The site on cyclic pyranopterin monophosphate synthase poses a problem of mixed chemistry: a helical surface of valine, isoleucine and methionine, bordered by an aspartate, an arginine and a lysine. A minibinder has to cover the greasy part while accommodating the charges around it. The structures here are computed, and every change in binding is a prediction, not a measurement.

The target sequence is: MSDSPRRLTHVDESGAARMVDVSGKDVTARTATASGRVLVSETVVGLLRGEGVPKGDALGVARVAGIMAAKQTPTLIPLCHPLSISGVSVDLEVTDDPEPSVAIRATVKTTDRTGVEMEALTAVSVAALTVVDMVKAVDKAAVVTDIRVETKTGGKSGDWSRP

The 66-residue starting binder, our first parent sequence, is: RRINKDFVSPELARELRRLVESAKRNPAVRPRNLRTVRRVGRLMGYDARSEADAEEFVALAREAAR

Structure prediction before any mutation:
């Protein structure tokens, strides 16, 4: 966080919300990766791993949801610029360590004037909500947590990674 | 027939194909998978009312992603 702005960029001098002006920025290749988790029961972990039920598409629906959500980000987050998304991947992993959960990671790529960390966050968020929706009959207590930007690359301000 | 290419990507086309192929093999997931494909299609201007429509939509999405 070495050269972050000293002030909120989505607020003008009067305190009104505004989109950040990017007309002077270069069009460059940019990526962002975000992660998140859905805490679930051990029963859900078993079901997602195919213990006793066909599972072939359970996480596929969540992947589709995340990919679509990344592309719809400007309609969901009003101050985000519409961007030309060149790639989206959404990966989900069922794990017990350190606790029963579905780990989610999204990587978004663009060639444009702003970064895609909001698109990556949106993809993770909607994939997580889709997991909750799919397991809620078995696990009403599932928790979406730890949604965060992990890395961003490209742009004039340089690369960033979560410490 | 045409679709809104703004949402198309190789990743999305591949995942949609997987949902349709799974629906063909597995009756337990068929209604959920076809509903998902239909909803994605509608966002792209295509209404996949049947499995055959879903296959056509996936083919259009895969072609558009090339």
């Amino acid at each position: 966080m070495s050269d972050s702005p000293r002030r909120l960029t989505h607020v003008d001098e009067s305190g009104a919300a505004r989109m950040v002006d990017v007309s002077g920025k270069d069009v460059t290749a940019r990526t962002a990766t975000a992660s998140g988790r859905v805490l679930v029961s051990e029963t859900v972990v078993g079901l997602l791993r195919g213990e006793g039920v066909p599972k072939g598409d359970a996480l596929g629906v969540a992947r589709v949801a995340g990919i679509m959500a990344a592309k719809q980000t400007p309609t969901l987050i009003p101050l985000c610029h519409p961007l030309s998304i060149s790639g989206v991947s959404v990966d989900l992993e069922v794990t017990d360590d350190p606790e029963p959960s579905v780990a989610i990671r999204a990587t978004v790529k663009t060639t444009d004037r702003t970064g895609v960390e909001m698109e990556a966050l949106t993809a993770v968020s909607v994939a997580a909500l889709t997991v909750v929706d799919m397991v809620k009959a078995v696990d009403k207590a599932a928790v979406v947590t730890d949604i965060r930007v992990e890395t961003k690359t490209g742009g004039k301000s340089g690369d960033w990674s979560r410490p | 027939r045409r679709i809104n290419k703004d949402f198309v990507s190789p990743e999305l086309a591949r995942e949609l194909r997987r949902l349709v192929e799974s629906a063909k093999r597995n009756p337990a997931v068929r209604p959920r998978n076809l509903r998902t494909v239909r909803r994605v299609g509608r966002l792209m201007g295509y209404d996949a009312r049947s499995e055959a429509d879903a296959e056509e939509f996936v083919a259009l999405a895969r072609e558009a992603a090339r």

The binder meets the site with two helices and nearby loops. Swaps always refer to the binder, and every residue named with a number above 50 belongs to the target.

## Variant 1: E11L + L12A + N26Q

In the first helix, L12 rests against target V64, I67 and M68, while E11 grazes I67, G87 and V88. Loop residue N26 brushes P54. The variant scores below the parent sequence and has no reliable placement on the target. Shortening L12 plausibly removes hydrophobic contact, although the swaps cannot be separated.

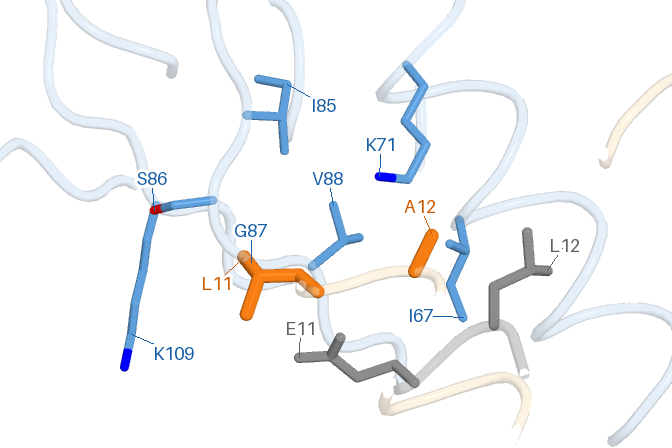
L12A and E11L near target I67 and V88, overlaid on the parent pose, with old side chains gray, new ones orange and target residues blue. Only one of the repeated predictions is pictured each time, with dashes for its possible hydrogen bonds; the discussion ignores those that don't recur across predictions.

## Variant 2: F7Q + L12H + N26Q

Loop residue F7 lies against target M68, K71 and Q72, and its backbone hydrogen-bonds to K71. L12 and N26 change alongside it. Predicted affinity falls, and the pose is uncertain. Glutamine and histidine are probably poor replacements for the nonpolar side chains covering M68.

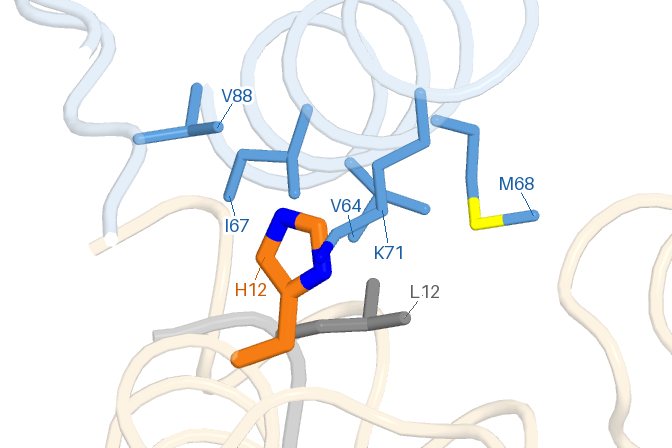
L12H near target V64, I67 and M68, overlaid on the parent pose.

## Variant 3: F7Y + L12F + L19N

F7 and L12, both on target M68, grow larger, while L19, on V61, turns polar. Predicted binding is reduced, with no dependable model of the complex. Either crowding near M68 or lost nonpolar contact at V61 could account for it.

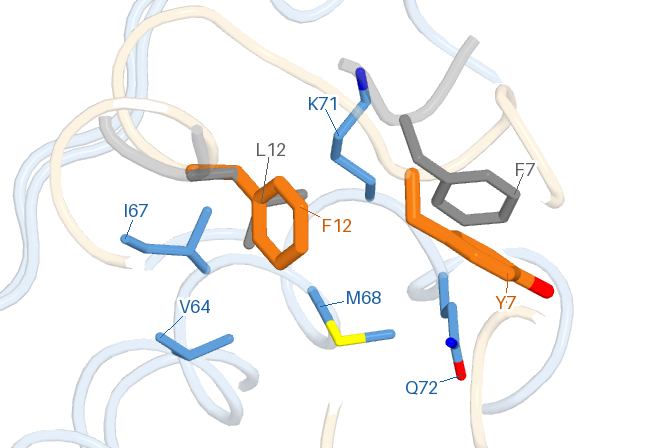
L12F and F7Y beside target I67, M68 and K71.

## Variant 4: L19W + R32W + N33K

L19 covers target V61, while in the second helix R32 forms a salt bridge with D57 and N33 hydrogen-bonds to it. These swaps are predicted to destabilize the complex, and the binder finds no clear position. Tryptophan cannot replace arginine's charge, and may be too bulky at position 19.

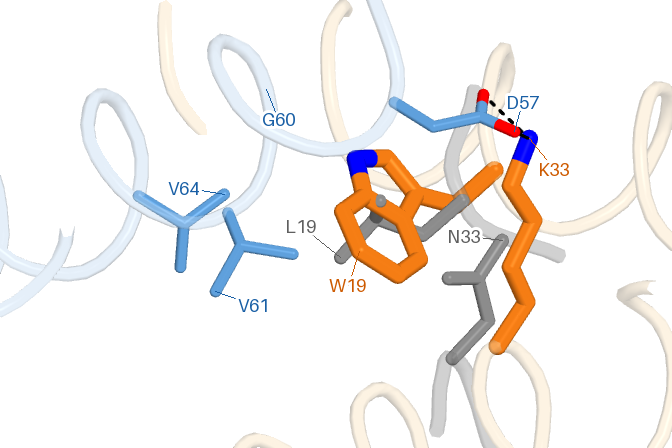
L19W and N33K near target D57 and V61.

## Variant 5: E15L + L16A + V40N

E15 lies along target R63 and forms a salt bridge with it, L16 just reaches V64, and V40 sits against M68. Predicted affinity is lower and the docking unresolved. A smaller residue at 16 and an amide at 40 may both weaken the hydrophobic face.

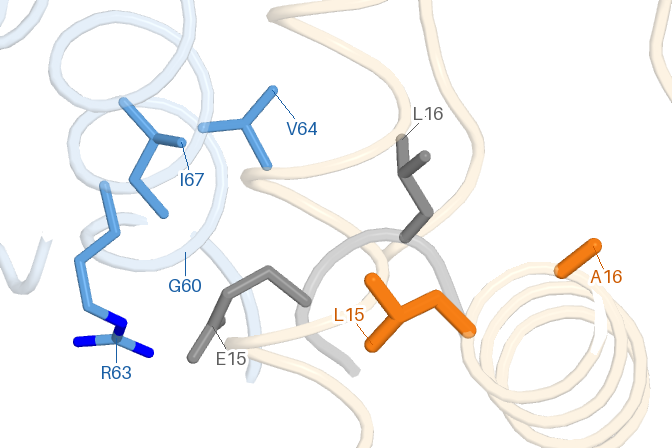
E15L and L16A near target R63 and V64, overlaid on the parent pose.

## Variant 6: L16I + L19E

These first-helix leucines face target V64 and V61, the former only lightly. The variant scores below the parent sequence, without a trustworthy pose. Glutamate is the likelier cause, since it would bring a charge against valine and near the acidic D57.

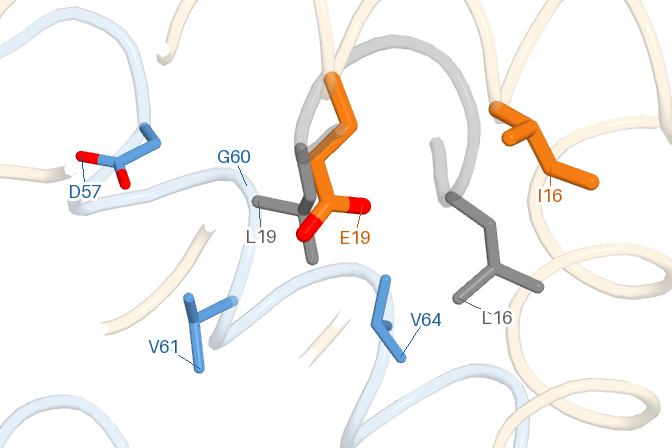
L19E and L16I near target D57, V61 and V64, overlaid on the parent pose.

## Variant 7: E11L + E15K + L19I

E11 skims target I67, G87 and V88, E15 pairs with R63, and L19 contacts V61. Predicted affinity falls, leaving the arrangement in doubt. Lysine would add positive charge near R63, where binder R18 already sits, so repulsion is a reasonable guess.

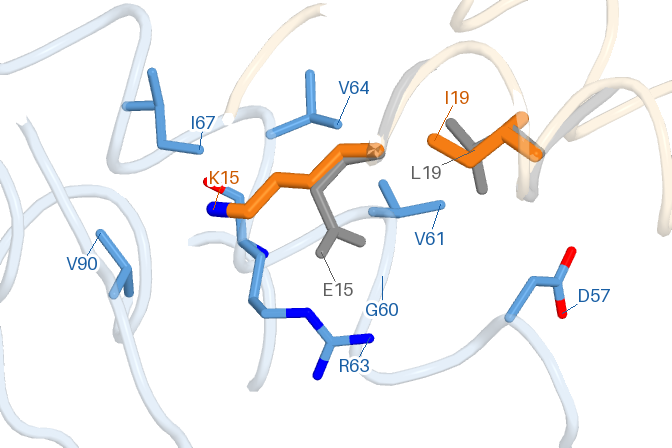
L19I and E15K near target V61 and R63, overlaid on the parent pose.

## Variant 8: S9N + L12I + M44F

Loop residue S9 grazes target I67, L12 spans V64, I67 and M68, and second-helix M44 has no persistent contact. Predicted binding is reduced, and no convincing pose emerges. Isoleucine's branching may fit less well than leucine's, but the contacts offer no clear explanation.

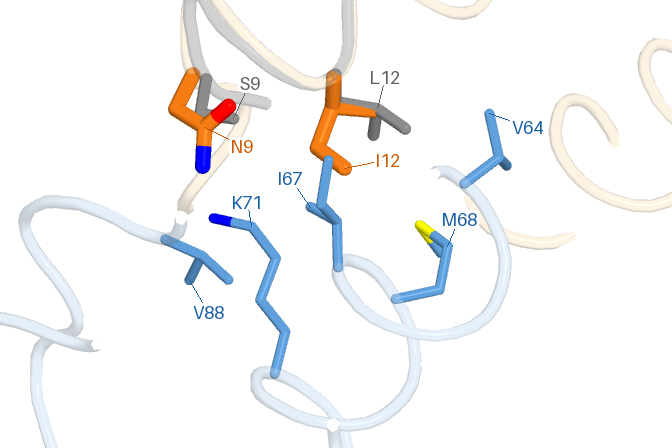
L12I and S9N near target I67 and M68, overlaid on the parent pose.

## Variant 9: E15A + R18E + L34F

E15 holds the salt bridge to target R63, R18 sits close to that same positive charge, and second-helix L34 makes no regular contact. Predicted affinity rises sharply, and this becomes the parent sequence.

E18 now supplies the salt bridge, A15 lightly touches R63, V64 and I67, and F34 stays off the interface. Elsewhere, binder L19 gains V64, R25 pairs with D57, and R32 hydrogen-bonds to the A58 backbone. L12 loses its packing with V64, and V29 and N33 lose their interactions with D57. Turning repulsion into attraction probably helps, and alanine may let the helix reseat, but neither effect is isolated.

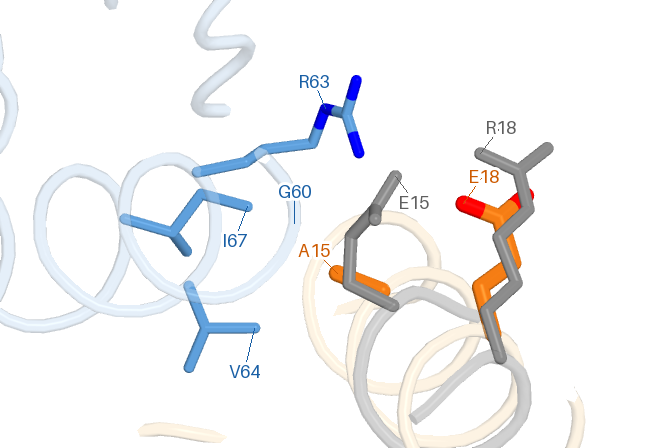
E15A and R18E beside target R63, V64 and I67.

## Variant 10: L19W + N33F

L19 now nestles against target G60, V61 and V64, and N33 grazes V61. The variant scores far below the parent sequence and cannot be placed reliably. Glycine lets a neighbouring helix approach closely, and large rings probably obstruct that approach.

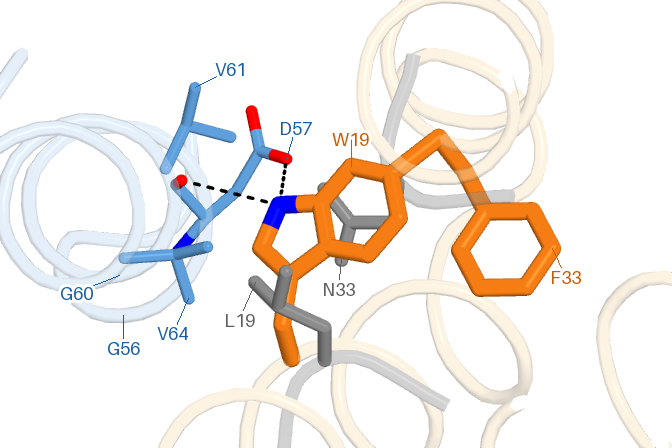
L19W and N33F near target D57, G60 and V61.

## Variant 11: L19I + N26Q + R32N

L19 covers target G60, V61 and V64, N26 brushes V53, and R32 hydrogen-bonds to the A58 backbone. Predicted affinity is much lower. I19 keeps only G60, N32 has no lasting contact, and Q26 grazes P54. Binder V29 gains P54, but R25 loses its salt bridge with D57. Thinner packing and lost polar anchoring likely both contribute.

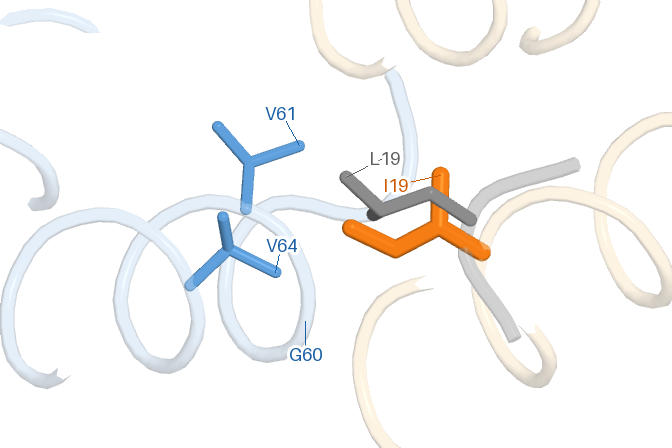
L19I beside target G60, V61 and V64.

## Variant 12: D6K + T36V

Loop residue D6 lightly contacts target K71, and second-helix T36 does the same with V61 and V64. Predicted binding is improved, so both swaps are carried forward. V36 settles against V61, while K6 still only grazes K71. Exchanging a hydroxyl for a methyl should suit this nonpolar spot, although K6 may contribute. The gain comes despite losing the F7–K71 and R32–A58 hydrogen bonds and the R25–D57 salt bridge.

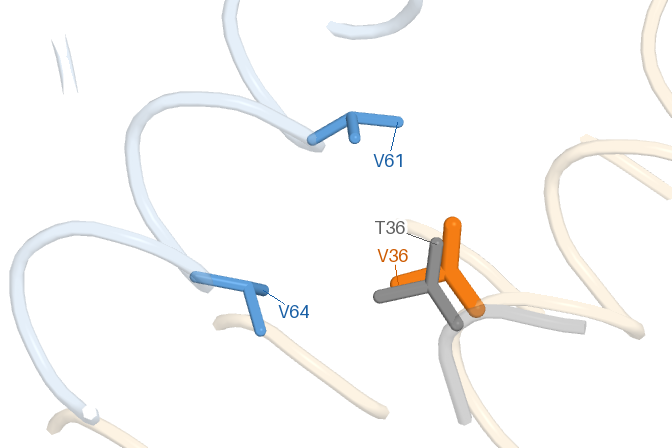
T36V beside target V61 and V64.

## Variant 13: L16V + N26Q + V29N

In this parent sequence, L16 presses on target V64, N26 skims G52 and P54, and second-helix V29 lies against D57. Predicted affinity falls steeply. V16 only just reaches V64, Q26 brushes P54 and K55, and N29 stays against D57 and adds a hydrogen bond. That bond apparently cannot offset the costs, perhaps chiefly the loosened packing at V64.

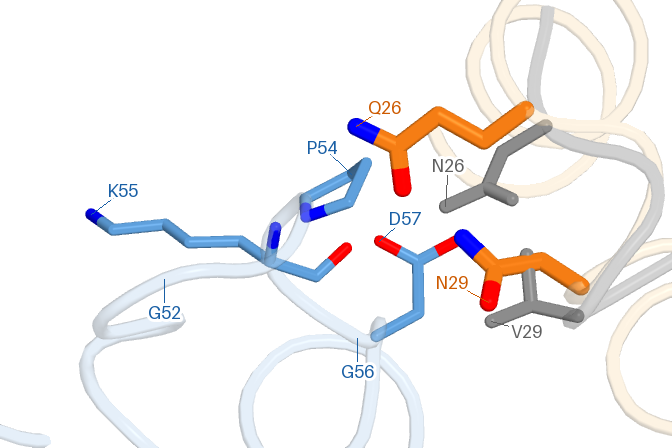
V29N and N26Q near target P54, K55 and D57.

## Variant 14: G41A + L43V + S50T

Second-helix L43 makes glancing contact with target M68, while G41 and loop residue S50 have no consistent partner. The variant scores above the parent sequence and replaces it. V43 fits against M68, and A41 and T50 remain off the interface. Valine may seat better here, and alanine generally steadies a helix relative to glycine, so the credit is uncertain.

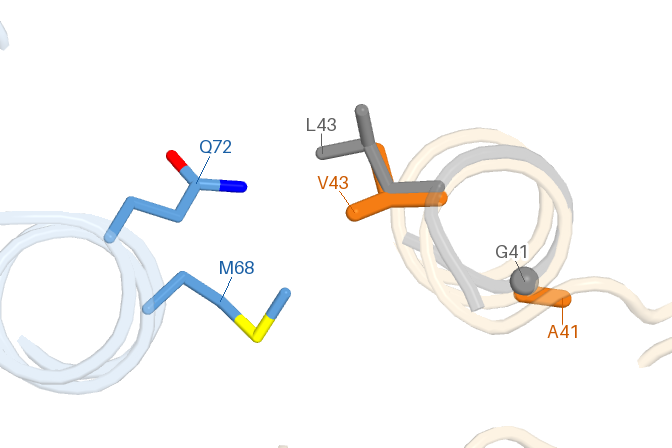
L43V and G41A near target M68 and Q72.

## Variant 15: F7D + E11F + L12Y

F7 covers target M68, K71 and Q72, E11 now rests on V88, and L12 contacts I67 and M68. The swaps are predicted to destabilize the complex greatly, and its geometry becomes uncertain. Aspartate gives up the ring over M68, and the new aromatics may crowd their neighbours.

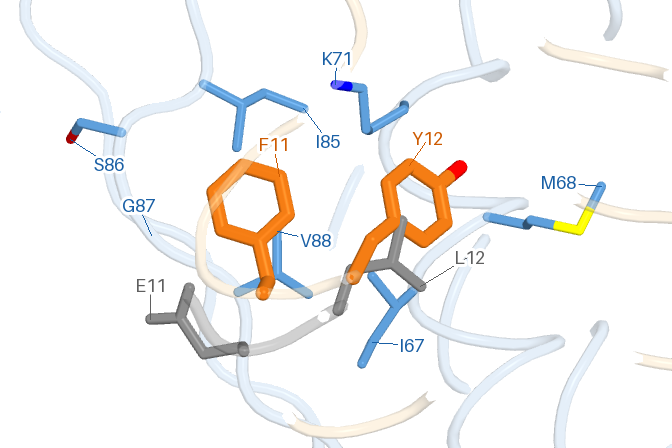
E11F and L12Y near target I67, M68 and V88.

## Variant 16: L12A + R32K + V40D

L12 touches target I67 and M68, R32 forms a salt bridge with D57, and V40 abuts M68. Predicted binding is greatly reduced, with no settled pose. Lysine preserves the charge at 32, so suspicion falls on the smaller residue at 12 and the carboxylate beside M68.

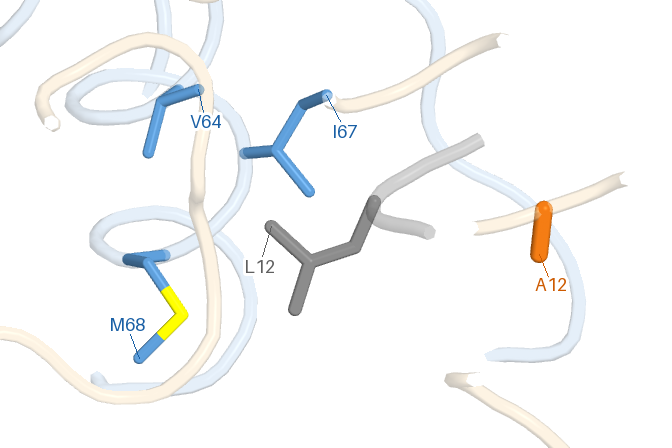
L12A near target V64, I67 and M68, overlaid on the parent pose.

## What the target wants

The best design is variant 14, which scores far above the start and has a confidently modelled interface. It carries D6K + E15A + R18E + L34F + T36V + G41A + L43V + S50T.

Its sequence is: RRINKKFVSPELARALRELVESAKRNPAVRPRNFRVVRRVARVMGYDARTEADAEEFVALAREAAR

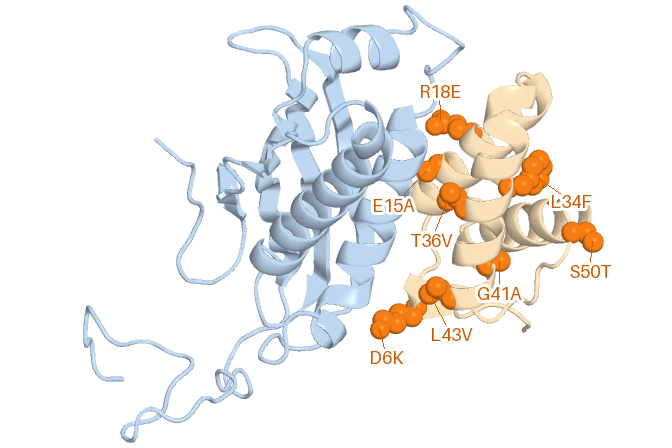
The final complex, with the target pale blue, the binder pale orange and side chains that differ from the start as orange spheres.

The predictions favor a closely fitted hydrophobic face. Binder F7, L12, V40 and V43 surround target M68, with L12 also reaching I67. L16, L19 and V36 cover the stretch formed by target G60, V61 and V64. Every variant that replaces F7, L12, L16, L19 or V40 scores lower, even with conservative swaps, though always alongside other changes.

At the edges, the predictions favor polar partners for target D57, supplied by binder S22, R32 and N33, while E11 rests on V88 and N26 on P54. Near target R63 they favor a small residue at 15 together with an acid at 18, although the E18 salt bridge is not an established contact in the final model. They argue against positive charge facing R63, polar groups in the hydrophobic centre, shortened leucines, and bulky rings at 12 or 19.